# Substitutions in a nanobody against a putative Se/S carrier protein-like domain

The target was a putative Se/S carrier protein-like domain-containing protein from the Terrabacteria group, or possibly one domain of it.

Target sequence: MRKKREQLIITFSTTTEAMRMEKFCQGQDLPGRIIPLPSEISAGCGLAWKTDPDQKPVFLEKLRQAGIEWDSMIVLKI

Starting nanobody: QVQLQESGGGLVQAGGSLRLSCTTSGFTVSTHTLSWFRQAPGEEREFVGAIYGGDGITDYADSVKGRFTISRDNAKNTFYLQMNSLKTEDTAVYYCAKPKNPNGPPRGPKIKYWGQGTQVTVSS

Predicted complex (target, then binder):
Amino acid sequence: MRKKREQLIITFSTTTEAMRMEKFCQGQDLPGRIIPLPSEISAGCGLAWKTDPDQKPVFLEKLRQAGIEWDSMIVLKI
Amino acid sequence: QVQLQESGGGLVQAGGSLRLSCTTSGFTVSTHTLSWFRQAPGEEREFVGAIYGGDGITDYADSVKGRFTISRDNAKNTFYLQMNSLKTEDTAVYYCAKPKNPNGPPRGPKIKYWGQGTQVTVSS
């Protein structure tokens, strides 16, 4: 079993929100990737964005400026 | 049932200070994103600042940075807006608000719960 690390998990209300996040992050070269929604999280769509926890301030500002919608930001060990 | 209630508004001279309170029920203040907004007559409601649930990262509008500070008291289920160096352009009704999701965004269409507002009037 690989060692779990803290990760920032950004969740979405819809698959459309998740796809917009992925497109935006790829276009901005923002770190992370789409993953299946971790089982620790209930509700929302079945996709999430995973990145390092230290990226939270950068994502908060970039997503706000671009009008990219998201549902929650949660730190989990996964 | 989520409830938010602002208090502490009033009349204050320019250069003065005022502290607003948002007393809450139906959720835990320390785990929820909480925001302050304000609305002057004839203007759209504007974001003032927020504190994120959990980690307590704060964010402020440029117009209030360095003058306003957000804090929370988990034991009293209350969060605060400390307003210093007040200007006449800070005159507005101030609202506390939160998103539906505890860890949600501090502004935009995901904000679901609003208080009734408290008037702040800054005279010269």
């Amino acid at each position: 079993m690989r060692k779990k690390r803290e990760q920032l998990i950004i969740t979405f209300s819809t698959t459309t929100e998740a796809m917009r996040m992925e497109k935006f992050c790829q276009g901005q070269d923002l770190p992370g990737r789409i993953i299946p929604l971790p089982s620790e999280i209930s509700a929302g769509c079945g996709l999430a964005w995973k990145t390092d926890p230290d990226q939270k301030p950068v994502f908060l500002e970039k997503l706000r400026q671009a009008g990219i919608e998201w549902d929650s930001m949660i730190v989990l060990k996964i | 049932q989520v409830q938010l209630q602002e208090s502490g508004g009033g009349l204050v001279q320019a250069g003065g200070s005022l502290r607003l309170s948002c007393t809450t029920s139906g959720f835990t203040v320390s785990t929820h994103t909480l925001s302050w907004f304000r609305q002057a007559p004839g203007e759209e409601r504007e974001f003032v600042g927020a504190i994120y649930g959990g980690d307590g990262i704060t964010d402020y509008a440029d117009s209030v940075k360095g003058r306003f500070t957000i804090s929370r008291d988990n034991a009293k289920n209350t969060f605060y807006l400390q307003m210093n160096s007040l200007k006449t352009e800070d005159t507005a009704v101030y609202y506390c608000a939160k998103p539906k999701n505890p860890n949600g965004p501090p502004r935009g269409p995901k904000i679901k719960y609003w208080g009734q507002g408290t008037q702040v009037t800054v005279s010269s």

Numbering runs sequentially along each chain, not by an antibody scheme. All structures and binding outcomes here were computed, and none was measured.

At the starting site, the nanobody's CDR2 met a target helix: Y52 rested on target L60, while D55 formed a salt bridge with target K56 and I57 lay against that lysine. In CDR3, N101 hydrogen-bonded to target D71, N103 paired backbones with target M73, and P105 touched target W70. Binder R107 sat against the like-charged target R64, and binder K110 reached target S13, E17, W70 and D71. This nanobody was the initial working design, and each variant was compared with the working design of the time.

## 1. D59M

D59M, in CDR2, was predicted to be harmful. The aspartate had no steady partner, whereas methionine lay against target E61 and R64. Meanwhile, binder N103 lost contact with target S72 and I74. A nonpolar side chain may have been a poor match for this charged stretch of helix.

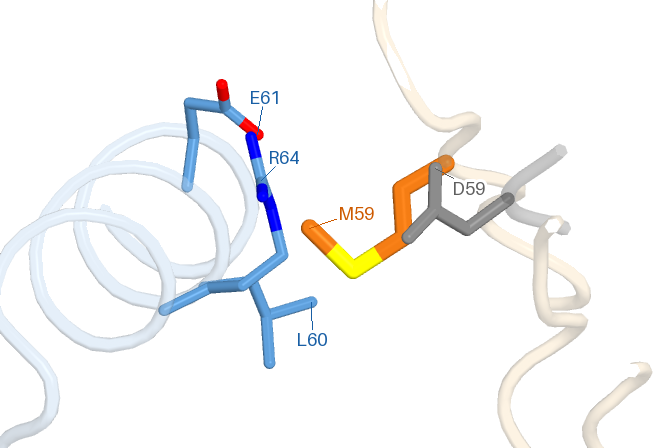
D59M beside target L60, E61 and R64, with the old side chain gray, the new one orange and target residues blue. Here and below, any dashes link polar atoms that lie close in one sampled model; a bond that most other predictions lack is treated as absent in the text.

## 2. G104Q

The CDR3 substitution G104Q was predicted to be harmful. Glycine had only grazed target W70, D71 and S72. Glutamine hydrogen-bonded to D71, and new contacts appeared at target P57 and R64. However, binder N101 lost its own bond to D71, and binder N103 lost its backbone bond to target M73 and its contact with I74. The gains apparently did not repay the disruption along the strand.

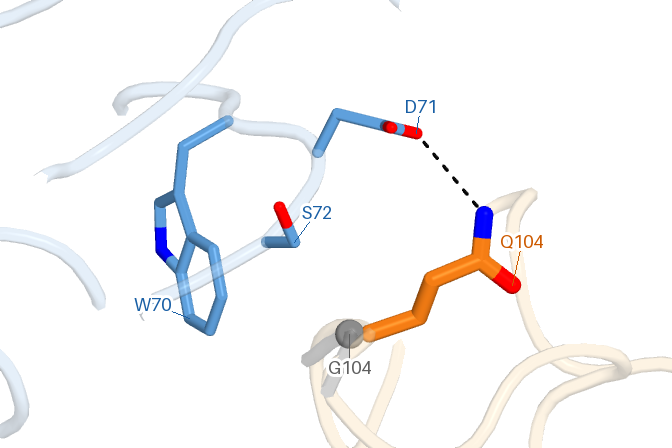
G104Q with target W70, D71 and S72.

## 3. N103F

The prediction for N103F, in CDR3, was that it was harmless. Phenylalanine kept the backbone bond to target M73 and the packing on target S72 and I74, although binder I57 slipped off target K56. It brought no advantage and was not carried forward.

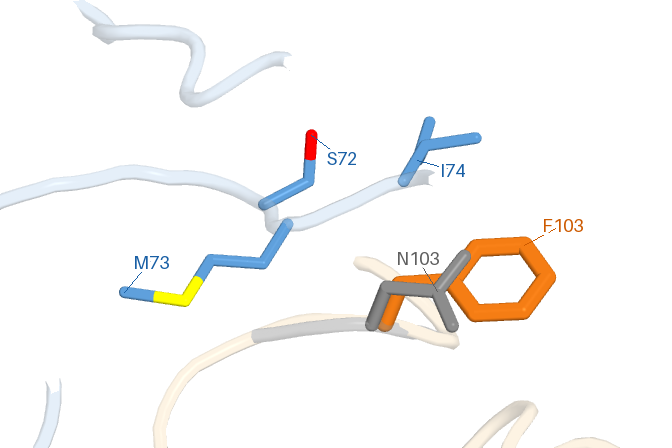
N103F beside target S72, M73 and I74.

## 4. G104Y

G104Y was predicted to be very harmful. The variant could not be placed reliably on the target, so its contacts were unknown. Glycine had lain close to target W70, D71 and S72, where an aromatic ring probably lacked room.

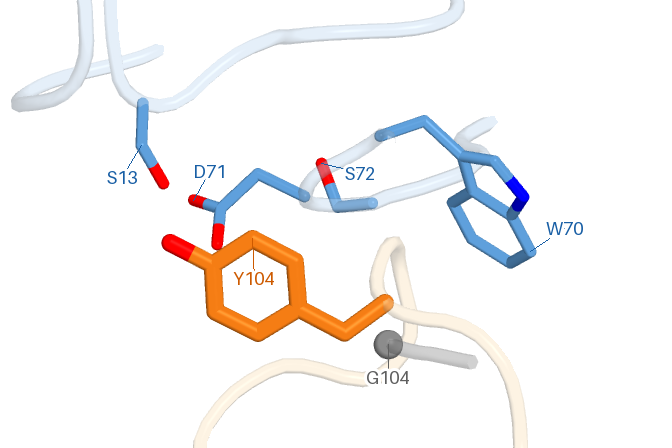
G104Y laid onto the earlier design's pose, with target S13, W70, D71 and S72.

## 5. K110H

In CDR3, K110H came out as harmful in the prediction. Lysine had formed salt bridges with target E17 and D71 and hydrogen bonds with target S13 and the W70 backbone. No dependable structure emerged for the variant complex. Histidine, shorter and mostly neutral, was probably unable to serve this acidic patch.

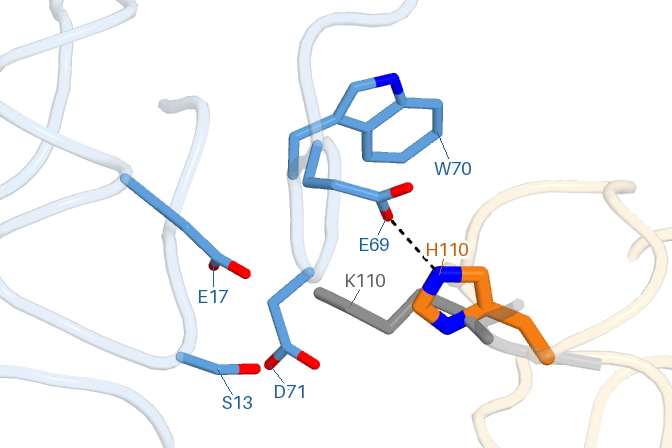
K110H among target S13, E17, E69, W70 and D71.

## 6. N101L

N101L, in CDR3, was predicted to be harmless. Leucine still touched target D71 but could not keep the hydrogen bond, suggesting that this bond was dispensable. Binder N103 also lost contact with target S72 and I74, and binder K110 lost its bond to the target W70 backbone. The working design kept asparagine.

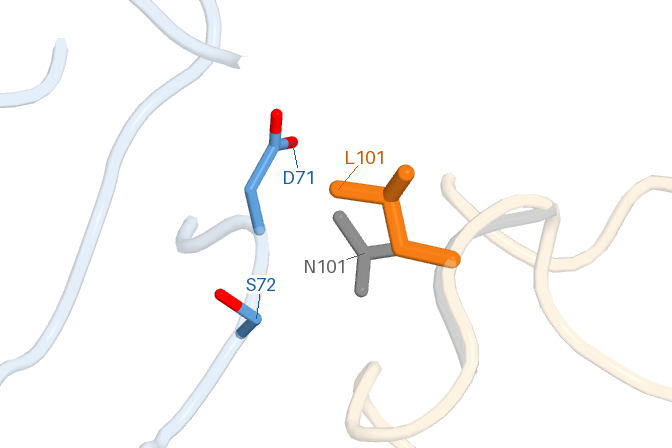
N101L next to target D71 and S72.

## 7. Y52F

Removing a CDR2 hydroxyl with Y52F was predicted to be harmless. Either ring rested on target L60, so the hydroxyl seemed to contribute little. Contacts from binder I57 to target K56 and from binder N103 to target S72 lapsed, and the substitution was not kept.

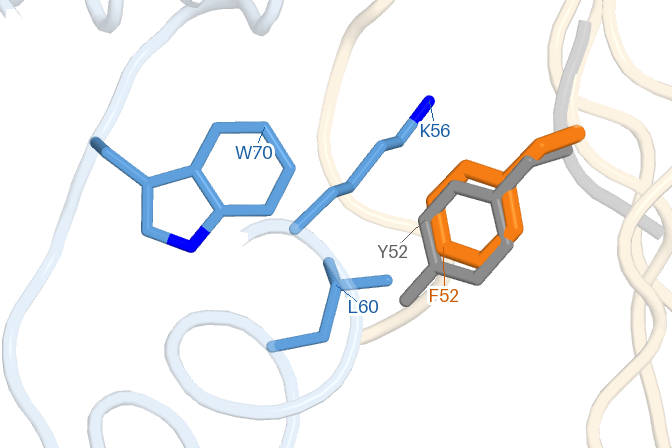
Y52F with target K56, L60 and W70.

## 8. N103L

N103L was predicted to be harmful. Asparagine had lain along target S72, M73 and I74, but the leucine variant had no trustworthy binding geometry. Since phenylalanine had been tolerated, lost polarity alone did not explain the result.

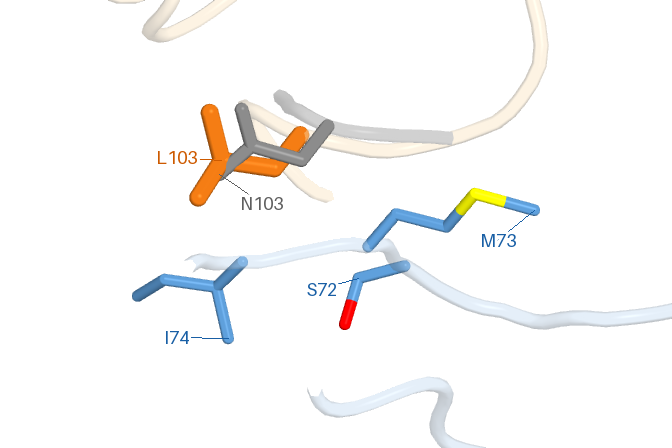
N103L alongside target S72, M73 and I74.

## 9. G104L

The computed effect of G104L was strongly harmful. Glycine's light contact with target W70, D71 and S72 gave way to a complex that could not be modelled with confidence. As with glutamine and tyrosine, the added bulk may have crowded the loop.

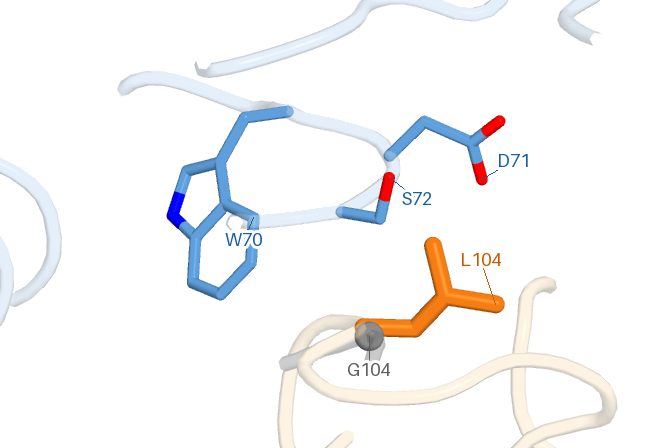
G104L near target W70, D71 and S72.

## 10. K110R

K110R was predicted to be harmful. Arginine kept the hydrogen bond to target S13 and the salt bridges to target E17 and D71, and added one to E69. It lost the bond to the target W70 backbone. Positive charge alone seemed insufficient, and lysine's compact tip may have fitted better than a broad guanidinium group.

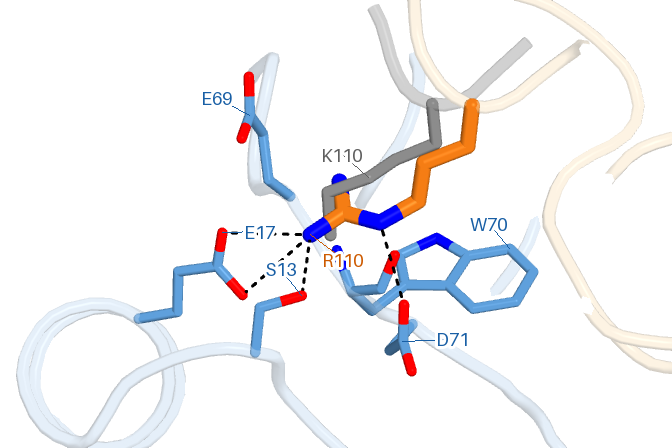
K110R with target S13, E17, E69, W70 and D71.

## 11. P105R

Modelling found the CDR3 substitution P105R harmful. Arginine retained proline's contact with target W70, reached target E69 and made a backbone-to-backbone bond with target D71. Binder Y52 gained contacts with target K56 and W70, and binder D59 formed a salt bridge with target R64. Against this, binder N103 left target S72, and binder K110 lost its bond to the W70 backbone. These contacts did not clearly explain the decline.

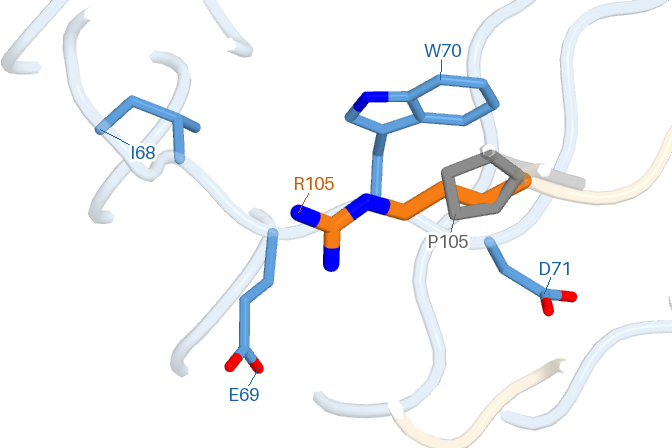
P105R beside target I68, E69, W70 and D71.

## 12. D55G

D55G, in CDR2, was predicted to be severely harmful. It removed the carboxylate that paired with target K56, and no reliable placement was found. That salt bridge may have anchored the loop, although glycine's flexibility could also have contributed.

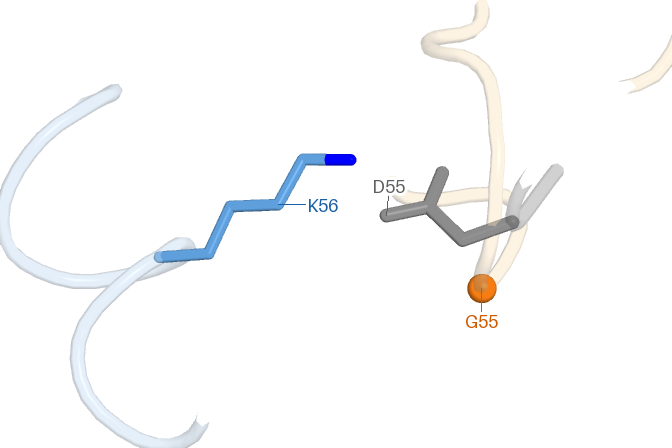
D55G opposite target K56.

## 13. P105V

For P105V, the predicted effect was harmful. Proline had rested on target W70, while the valine variant's position was uncertain. Valine may have given up proline's backbone restraint without offering a polar interaction in return.

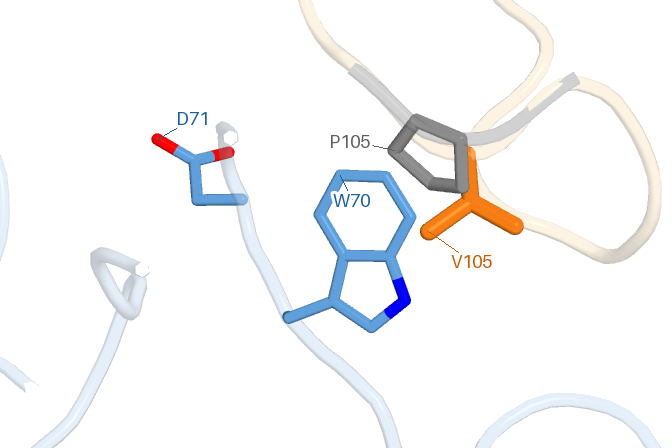
P105V overlaid on the earlier design's pose, with target W70 and D71.

## 14. G104I

G104I was predicted to be very harmful, and it yielded no credible arrangement of the complex. Polar, aromatic and aliphatic replacements had now all fared worse than glycine. The loop probably needed its small size or backbone freedom to pass target W70, D71 and S72.

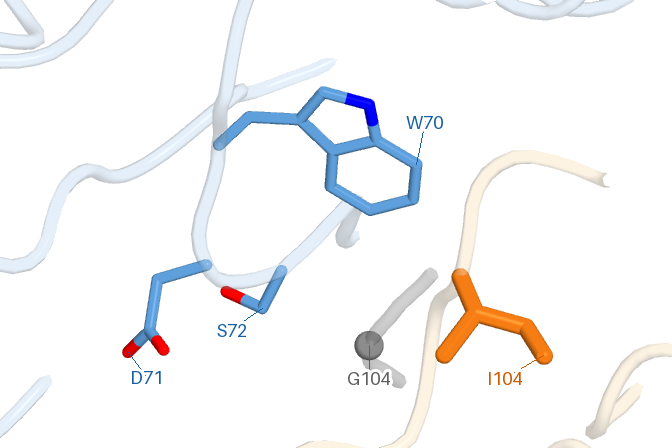
G104I placed on the earlier design's pose, with target W70, D71 and S72.

## 15. Y52I

Y52I was predicted to be very helpful and became the working design. Isoleucine preserved the contact with target L60, and a backbone hydrogen bond now linked this position to target K56. Because phenylalanine had changed little, the gain probably came from exchanging the ring for a smaller, branched hydrophobic group, which may have let CDR2 settle against the helix.

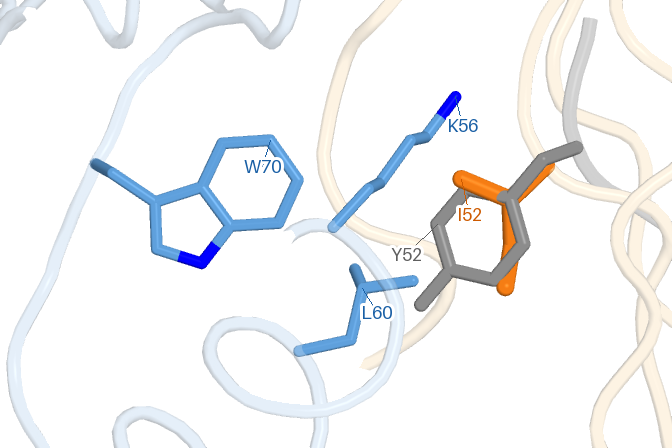
Y52I beside target K56, L60 and W70.

## 16. P105N

Added to Y52I, P105N was predicted to be helpful and was carried forward. Asparagine stayed against target W70, hydrogen-bonded to its backbone, and made a backbone-to-backbone bond with target D71, which proline could not donate. Arginine had also made the D71 bond, so the short polar side chain was the likelier distinction.

Elsewhere, binder F47, I52 and D59 gained contacts with target R64, K56 and L60, respectively. The charge of binder R107 no longer lay near target R64, while binder K110 lost its bond to the W70 backbone.

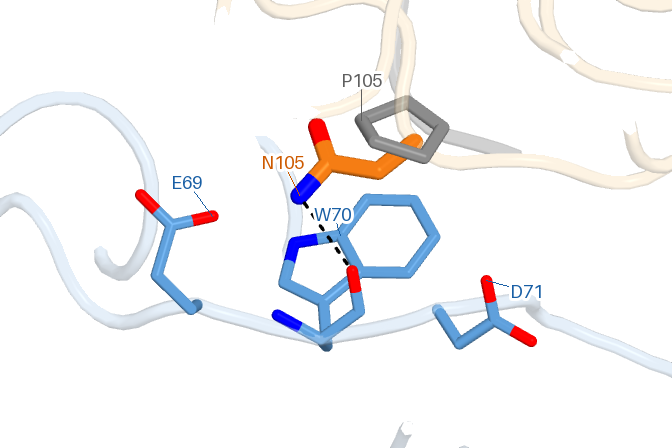
P105N with target E69, W70 and D71.

## 17. N103Y

On the Y52I/P105N working design, N103Y was predicted to be highly harmful. Tyrosine kept both the backbone bond to target M73 and the contact with I74, so local contacts offered no explanation. Farther away, binder F47 lost target R64, binder D59 lost target L60 and R64, and the charge of binder R107 again approached R64. The substitution may have shifted how the whole nanobody sat.

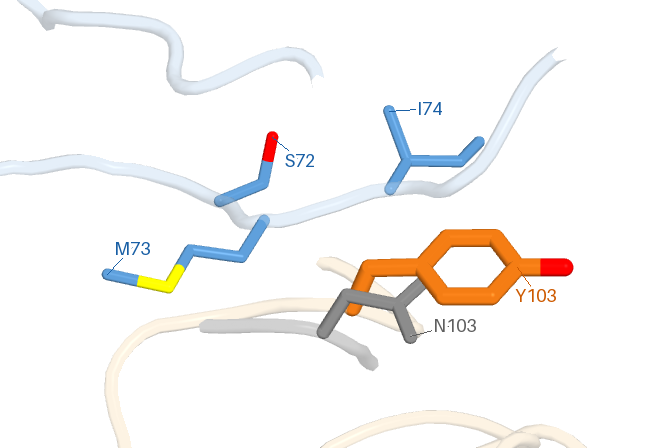
N103Y next to target S72, M73 and I74.

## 18. R107T

R107T, in CDR3 of the same working design, was predicted to be helpful and was kept. Arginine had touched target R64 and formed a salt bridge with target E69. Threonine retained only the R64 contact. Binder D59 stopped packing against R64, and binder K65 no longer held its positive charge nearby. A small neutral neighbour may have suited the target arginine better, though the close approach of R107's own charge had already been relieved.

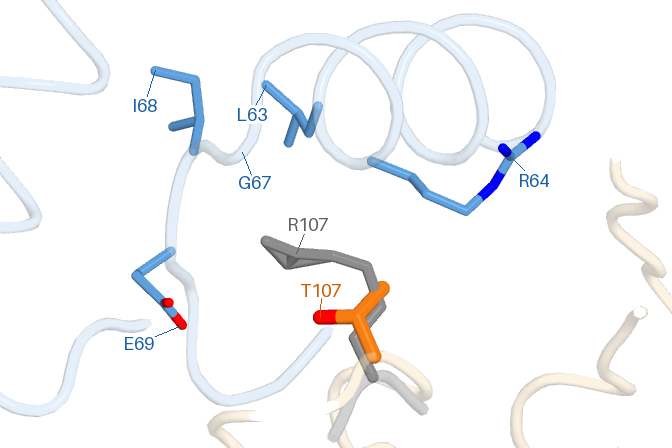
R107T among target L63, R64, G67, I68 and E69.

## The final design

The best design was Y52I/P105N/R107T, with a confidently modelled interface and far better predicted binding than the start.

Final nanobody: QVQLQESGGGLVQAGGSLRLSCTTSGFTVSTHTLSWFRQAPGEEREFVGAIIGGDGITDYADSVKGRFTISRDNAKNTFYLQMNSLKTEDTAVYYCAKPKNPNGNPTGPKIKYWGQGTQVTVSS

Its framework also took part: F47 lay against target R64, Y60 made a backbone hydrogen bond to that arginine, and K65 formed a salt bridge with target E61. In the loops, D59 paired with target R64, P106 touched target W70, and P109 touched target E69. Binder K110 held target S13 and E17 but no longer D71. One possible repulsion remained, between binder D62 and target E61.

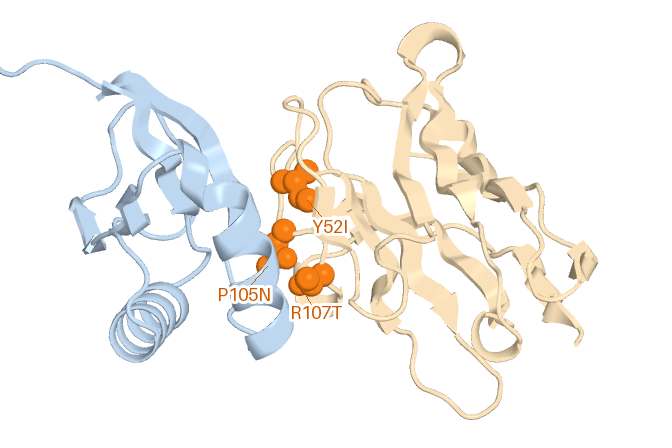
The whole final complex, with the target pale blue, the binder pale orange and side chains that differ from the start as orange spheres.

## What this target wants from a binder

Along the target helix, the predictions favored a compact hydrophobic isoleucine at binder position 52 against target L60, aspartate at 55 facing target K56, and a small neutral threonine at 107 beside target R64.

Along target W70 to I74, they favored a close-fitting CDR3 that hydrogen-bonded to the target backbone, with asparagine at 103, glycine at 104 and asparagine at 105. Lysine at 110 suited the patch around target S13 and E17, while binder position 101 tolerated leucine.

The predictions disfavored bulk at 104, glycine at 55, histidine or arginine at 110, and valine or arginine at 105. Position 103 accepted phenylalanine but not leucine or, in a later background, tyrosine. Extra contacts alone were a poor guide, since several variants gained them and were still predicted to bind worse.